Student: The target is a bifunctional nuclease family protein from Actinomycetes.

Target sequence: MVEVNVAMIAVDAEGSPVLLLRPVDEAEAGVMLPIWIGPMETAAIMVASGMTDAPERPLTYDLMVRLLVALGGSVRRVEVTALVEGTFHATLTLLTPEGERPIDARPSDSIALALRVGAPIFVADEVMAEAAIPDVTHDAGQTLAEFTDFIEQVEPDDFRN

Starting minibinder: SEAKERARRAYERAEREGAVTLEQLYEIFKEEMGMTDEEYEELKKLAAEEMKKGPIYTLGQVMRIFYKIYLRIQQ

Co-folded model of the target and the binder:
């Protein structure tokens, strides 16, 4: 198991959002796991990660956490356990008054919940080996300051003609 | 220049609004740069060709592509 965090949301060439998970341990650095996600899950993850402002109405995931707490439970961990025919599988492990309870869940939903409560996220070694890509965040264009520097260097008349 | 200031605002707006799809990024860029419909269609065509080169793009990479193409369109 490799512990990961949410590094960012990116887009693919077709314009679809992609969740990028990065290993927490520097010994495992240099790769990321891409998971394609839907628009509702994207919004939930961005809010929980502080990438965008929370909406005026709480999201469904916020209600799920409140219901879990009301029943005396918590999220213990999320594990991305398998990639089967192009689909990522996850186990959401709850801690309940009667002990740990694993739930089969989508990675996106599980991660949205984990981020809200600060629960750790793990990826199976075989999933990382099969589906991880080189870390794309080494590019200097990741911040507003870097983008501002880029546009200051490019002039309208900088073309070859 | 005004173009540089508008591009910076497009980037800031995309971050602030949590833009995560290419369609959202296109619309923000069009609006902030004040592009005509003809310019916008050309931007989408040229950006789509450029983005075939890689599988995954960050917000910064997308905005750099858009700005370079915008400058070409304006000549």

Tutor: All structures and binding effects here are computed predictions, not measurements.

Student: Could Y57I+T58I boost the binder's affinity for the target?

Tutor: No, predicted binding drops. In a binder loop, Y57 makes a backbone hydrogen bond with target V11, while T58 rests against target M8 and Q142. The double isoleucine candidate cannot be placed reliably on the target, so contacts cannot tell us which change hurts.

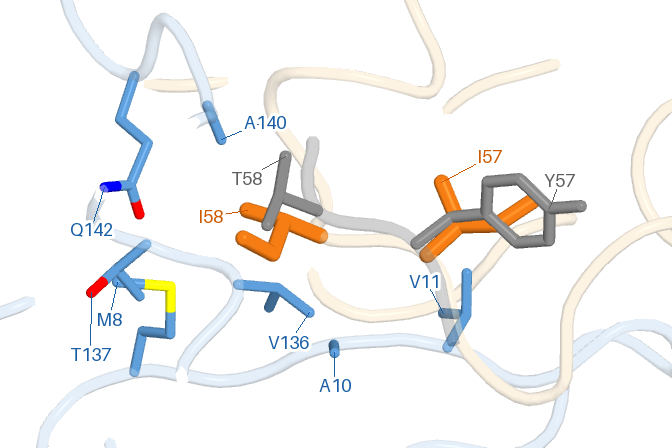
Y57I+T58I near target M8, V11 and Q142, with old side chains gray, new ones orange and target residues blue. These views use one predicted model apiece and draw its polar contacts as dashes; a bond that most other predictions lack is treated as absent in the text.

Student: Is binding lower or higher after G54R+I69L?

Tutor: Higher, by prediction, so this becomes the parent sequence. Loop residue G54 only grazes target A13; arginine also brushes V136 and D139, whose negative charge may suit it. Position 69 in helix 4 has no steady contact either way. Binder E15 and T58 gain hydrogen bonds to target T52 and Q142, respectively, but neither change can be credited alone.

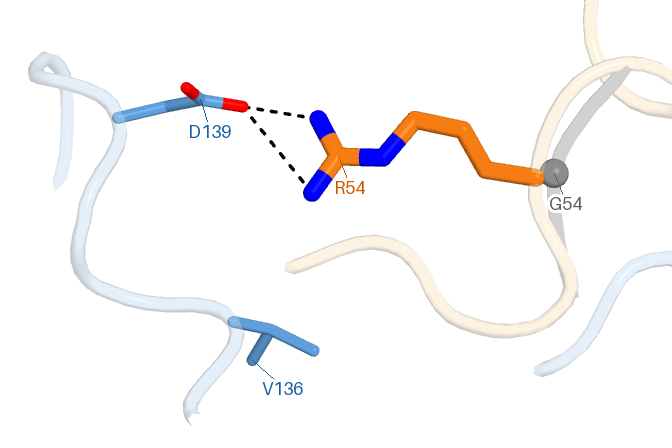
G54R near target V136 and D139.

Student: Does R8F+G18W damage binding?

Tutor: It does; modelled binding suffers. Position 8 in helix 1 touches target L144 either way, while the loop tryptophan presses against target M46 and M51, where glycine made little contact. Binder E15 and R16 lose their backbone hydrogen bonds to target T52, perhaps displaced by the added bulk.

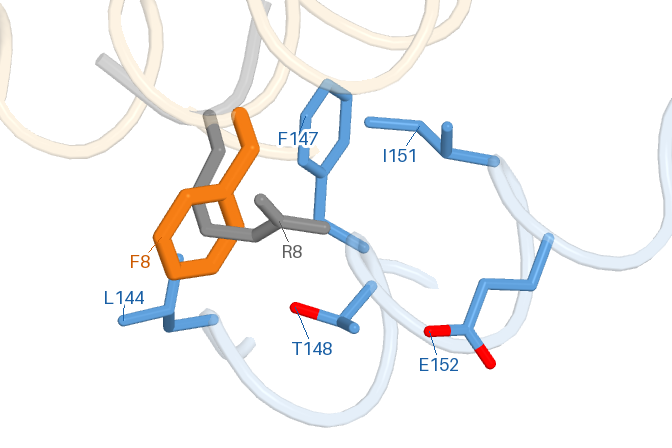
R8F near target L144, F147 and T148.

Student: What happens to binding in the Y11Q candidate?

Tutor: It is predicted to stay put, so the parent sequence stands. Y11 in helix 1 lies against target T143, L144 and F147. Glutamine keeps the last two and hydrogen-bonds to the backbone of target Q142, which may offset losing the ring.

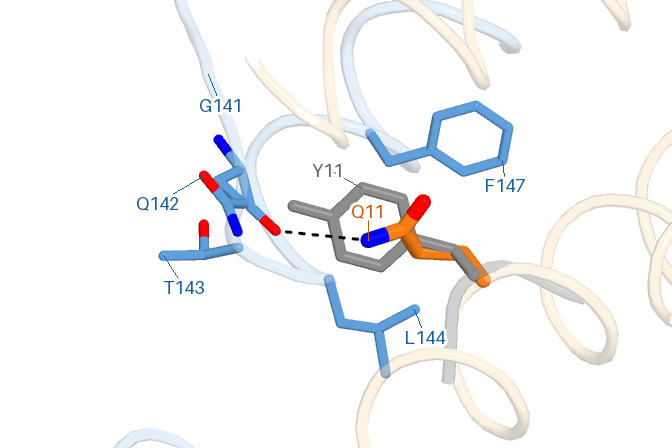
Y11Q near target Q142, T143, L144 and F147.

Student: Could E12L strengthen binding?

Tutor: No, computed binding stays level. Both glutamate and leucine touch target L144 from helix 1, so a more hydrophobic partner seems to add little here.

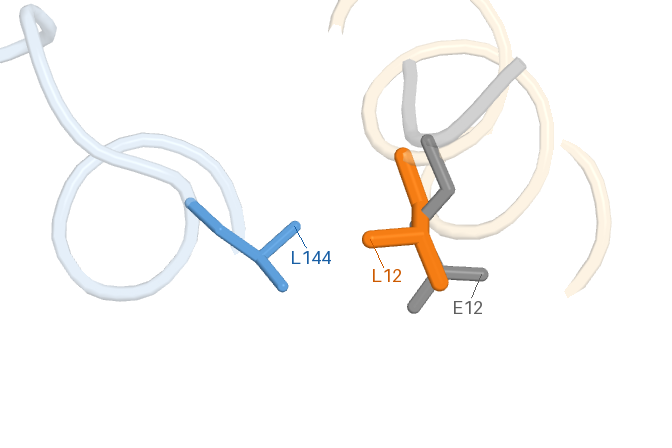
E12L beside target L144.

Student: Is binding lower or higher after T58S?

Tutor: Neither; the prediction is essentially the same. Serine loses threonine's packing against target M8 and Q142 but keeps the hydrogen bond to Q142. The methyl group appears dispensable in this parent sequence.

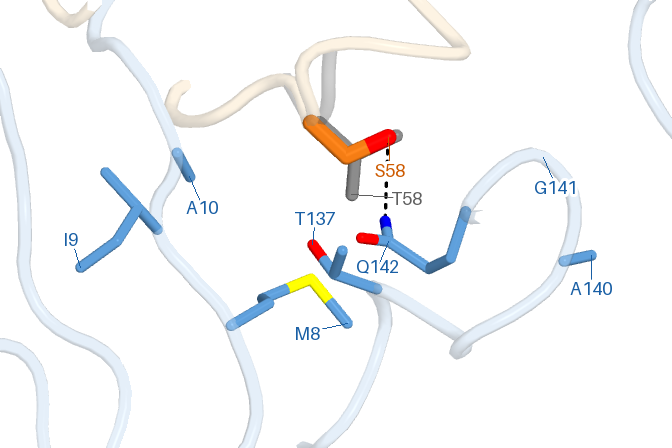
T58S near target M8 and Q142.

Student: Assess whether R64M+K68E damages binding.

Tutor: It doesn't; predicted binding is stable. In helix 4, position 64 still meets target F147 and F150, and position 68 still meets F150 and F159. These aromatic rings may need long side chains to lean on more than they need positive charges.

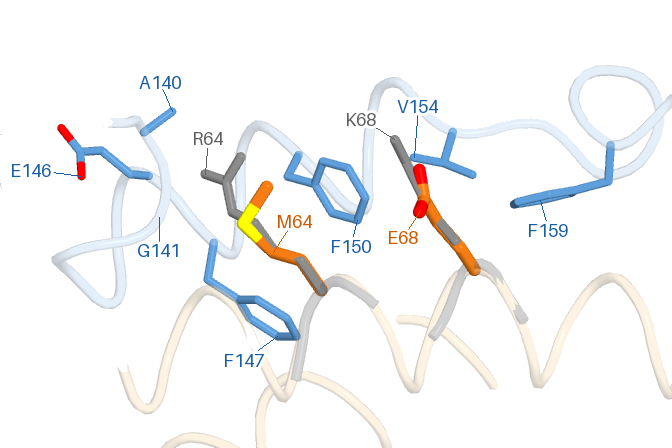
R64M+K68E near target F147, F150 and F159.

Student: What happens to binding with K4S?

Tutor: It is expected to hold steady. K4 in helix 1 touches target I151 and forms a salt bridge with E152. Serine keeps only the I151 contact, so the bridge seems optional, or is offset by new packing such as binder A7 against I151.

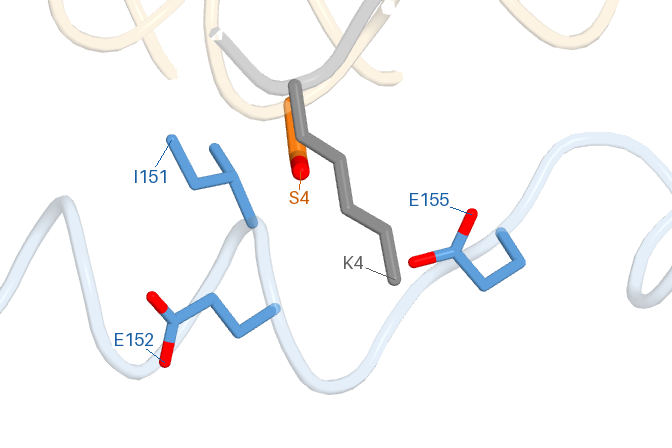
K4S near target I151, E152 and E155.

Student: Could E12D improve affinity?

Tutor: No, modelled affinity stays level. The shorter aspartate still reaches target L144. Together with the leucine result, this suggests binder position 12 is tolerant.

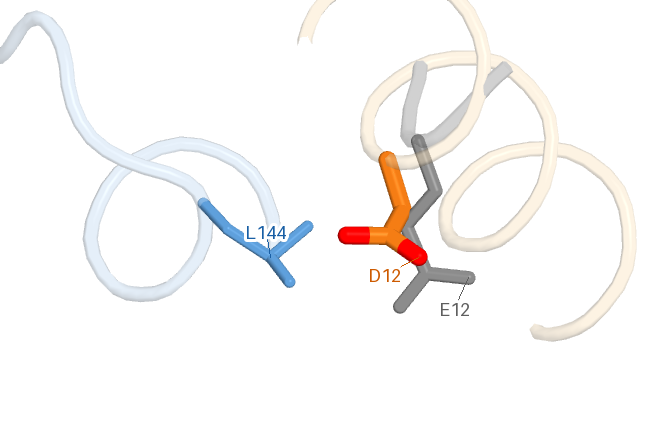
E12D beside target L144.

Student: Is binding lower or higher after E15S+L22N?

Tutor: Lower, by prediction. Binder position 15 in helix 1 loses its backbone hydrogen bond to target T52 and merely grazes M51. In helix 2, asparagine still touches target G15 but lacks the backbone hydrogen bond that L22 makes with it. Side chains can influence where a backbone sits, and either loss could matter.

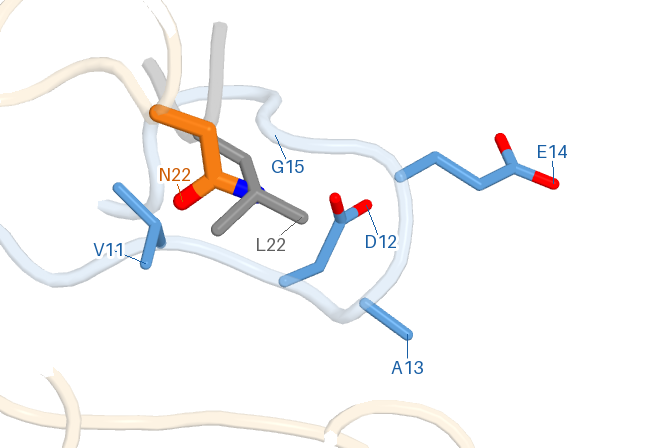
L22N near target A13, E14 and G15.

Student: Does G60A harm binding?

Tutor: It doesn't; predicted binding improves, and G60A joins the parent sequence. Glycine in helix 4 hardly reaches target G141 and F147, whereas alanine settles against Q142. Binder Q61 gains a hydrogen bond to target D139, and binder R64 now touches target A140 and bonds to the G141 backbone. The methyl may fill a small gap and steady the helix.

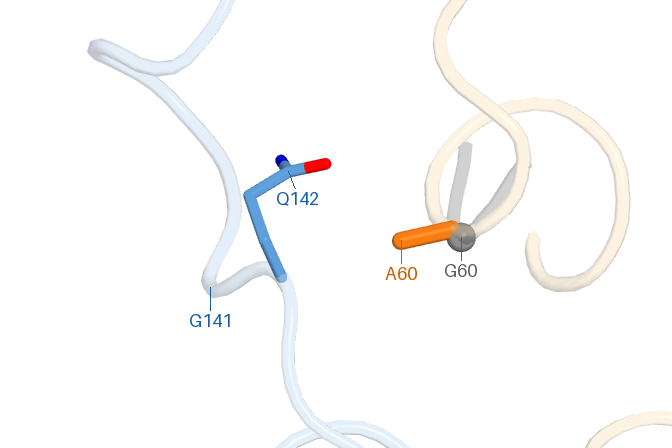
G60A near target G141 and Q142.

Student: What happens to binding in the Y67M candidate?

Tutor: It stays put in the prediction. Tyrosine in helix 4 contacts target I151 and V154; methionine meets F150 instead, while binder L71 picks up V154. One set of hydrophobic contacts apparently replaces another.

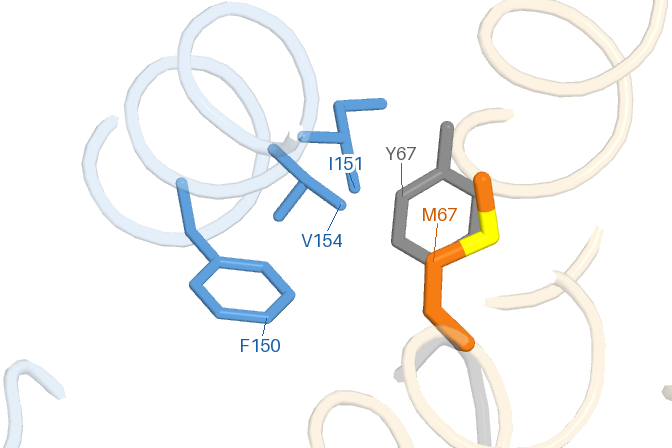
Y67M near target F150, I151 and V154.

Student: Could K4M+R64P boost binding?

Tutor: No, predicted binding falls sharply. M4 keeps lysine's packing but loses the salt bridge to target E152. P64 still touches target F147 and F150 but loses A140 and G141, and binder R54 and Q61 both let go of target D139. Since K4S is tolerated, proline disrupting helix 4 is the likelier cause, though this pair does not isolate it.

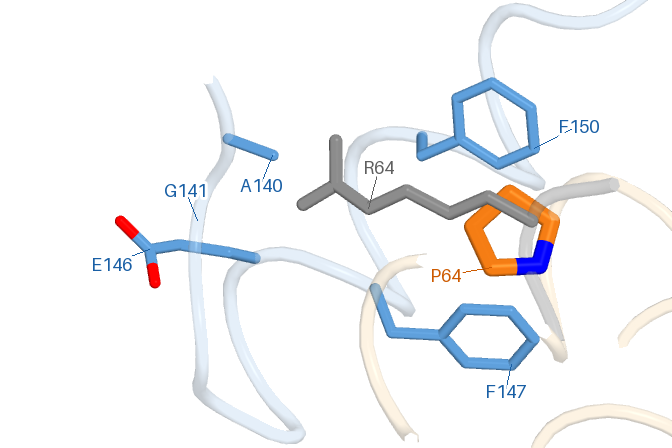
R64P near target A140, G141, F147 and F150.

Student: Is binding lower or higher after K4A+L71V?

Tutor: Neither; computed binding is about the same. A4 loses target E152 but keeps I151 and makes a backbone hydrogen bond to E155. In helix 4, L71 touches target P156, whereas the shorter valine has no lasting contact. Neither original side chain looks essential.

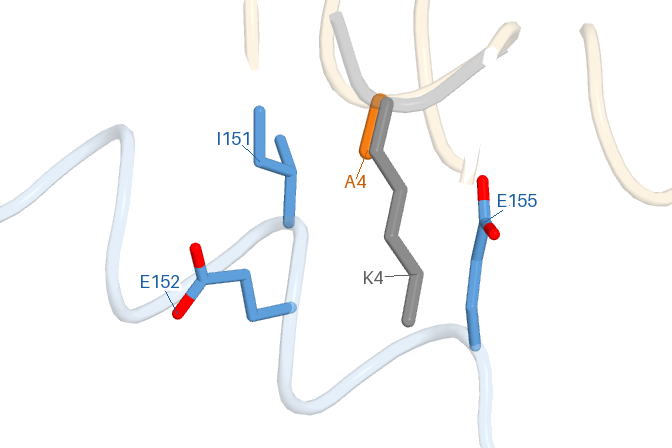
K4A near target I151, E152 and E155.

Student: Assess whether T58S+L71M damages binding.

Tutor: It does; predicted binding suffers. S58 again keeps its hydrogen bond to target Q142 while losing packing, and position 71 shifts from target P156 to F159. Binder Q61 loses its hydrogen bonds to target V136 and D139. T58S alone is neutral in the earlier parent sequence, so the cause could be methionine, the pairing, or serine now that A60 is present.

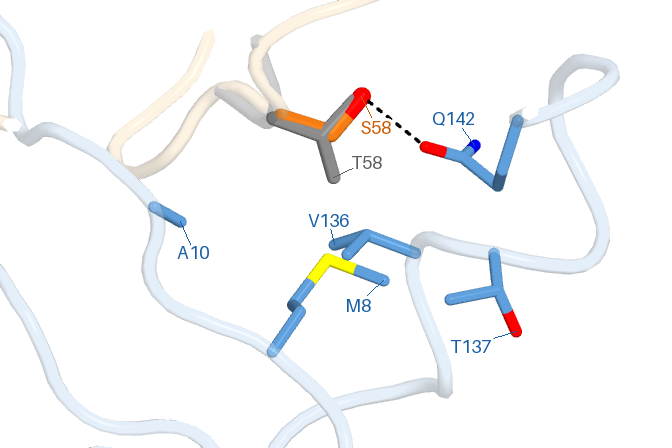
T58S near target M8, V136 and Q142.

Student: What happens to binding with Y11L?

Tutor: It is predicted to go down. Leucine retains target L144 and F147 but loses T143 and the hydrogen bond to the Q142 backbone. Glutamine makes that bond and is tolerated, which suggests binder position 11 needs a polar group as well as packing.

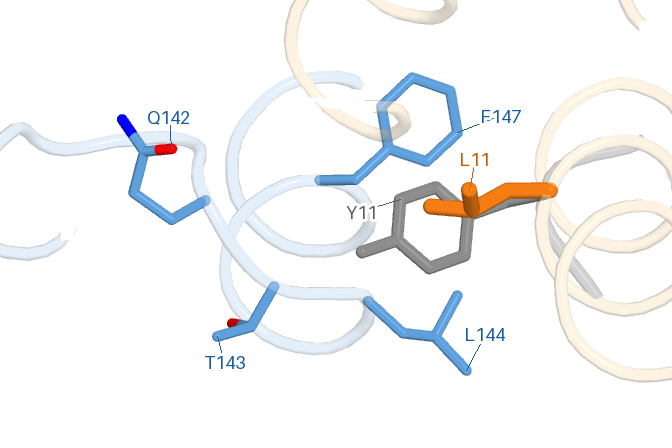
Y11L near target Q142, T143, L144 and F147.

Student: Could Q75M raise affinity?

Tutor: No, expected affinity stays level. The binder's C-terminal residue trades target P156 for F159, apparently an even exchange at the edge of the interface.

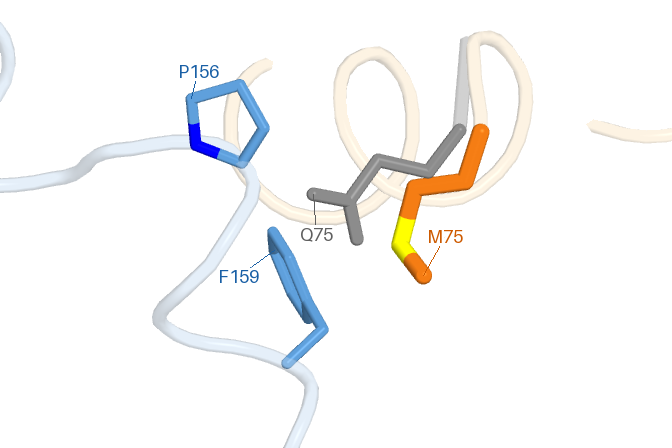
Q75M near target P156 and F159.

Student: Is binding lower or higher after R64H?

Tutor: Lower, as modelled. Histidine keeps target F150 but loses A140, F147 and the hydrogen bond to G141. Binder R54 and Q61 also lose their links to target D139. Methionine, tolerated alongside K68E in an earlier parent sequence, reaches both phenylalanines, so length and flexibility may be what histidine lacks.

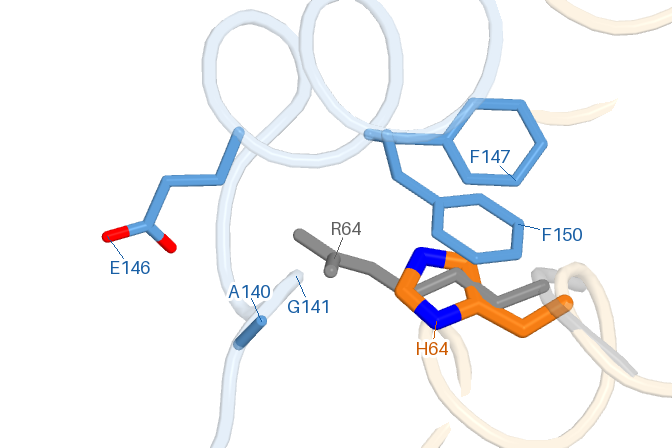
R64H near target A140, G141, F147 and F150.

Student: Does L25Y damage binding?

Tutor: It doesn't; predicted binding improves, and the change is kept. Leucine in helix 2 has no steady target contact, while tyrosine reaches target V11. The larger ring probably extends the hydrophobic interface onto the strand that binder Y57 already pairs with.

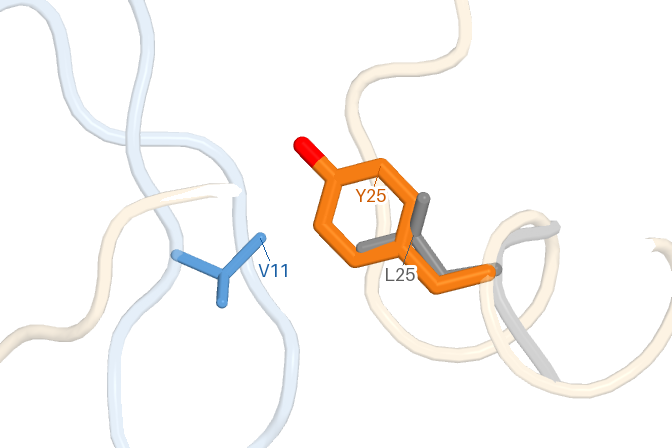
L25Y beside target V11.

Student: Which design is best overall?

Tutor: The one carrying L25Y+G54R+G60A+I69L, which is predicted to bind far better than the start, with a confidently modelled interface.

Final sequence: SEAKERARRAYERAEREGAVTLEQYYEIFKEEMGMTDEEYEELKKLAAEEMKKRPIYTLAQVMRIFYKLYLRIQQ

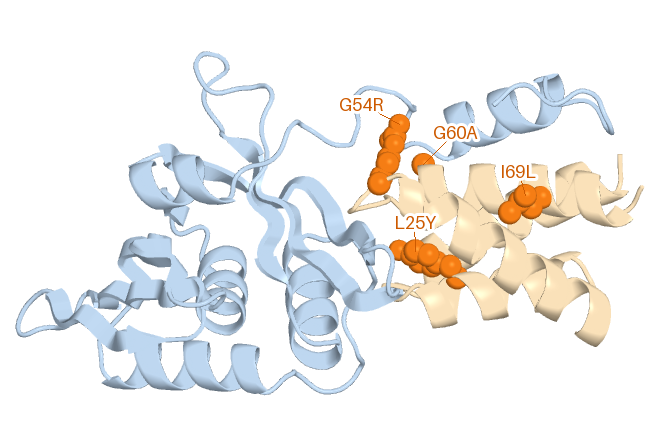
The final complex, with the target pale blue, the binder pale orange and side chains that differ from the start as orange spheres.

Student: What does this target want from a binder?

Tutor: The predictions favor covering two surfaces. Along the target's strands and their connecting turn, binder L22, P55 and Y57 make backbone hydrogen bonds with G15, A13 and V11, respectively, and a tyrosine at binder position 25 adds packing. On the target's helical stretch, L144, F147, F150 and I151 take packing from binder helices 1 and 4. There, position 11 seems to need a side chain that both packs and hydrogen-bonds, such as tyrosine or glutamine, and position 64 a long, flexible one such as arginine.

The predictions also favor holding the target loop from V136 to Q142: binder A60 and T58 meet Q142, while R54 forms a salt bridge and Q61 a hydrogen bond with D139. Binder positions 4, 12, 67, 68 and 75 look more forgiving.

They disfavor leucine at binder position 11 and histidine at 64, and most strongly the pair that puts proline into helix 4. Y57I+T58I, R8F+G18W, E15S+L22N and T58S+L71M also lower predicted binding, though the blame within each pair is unresolved.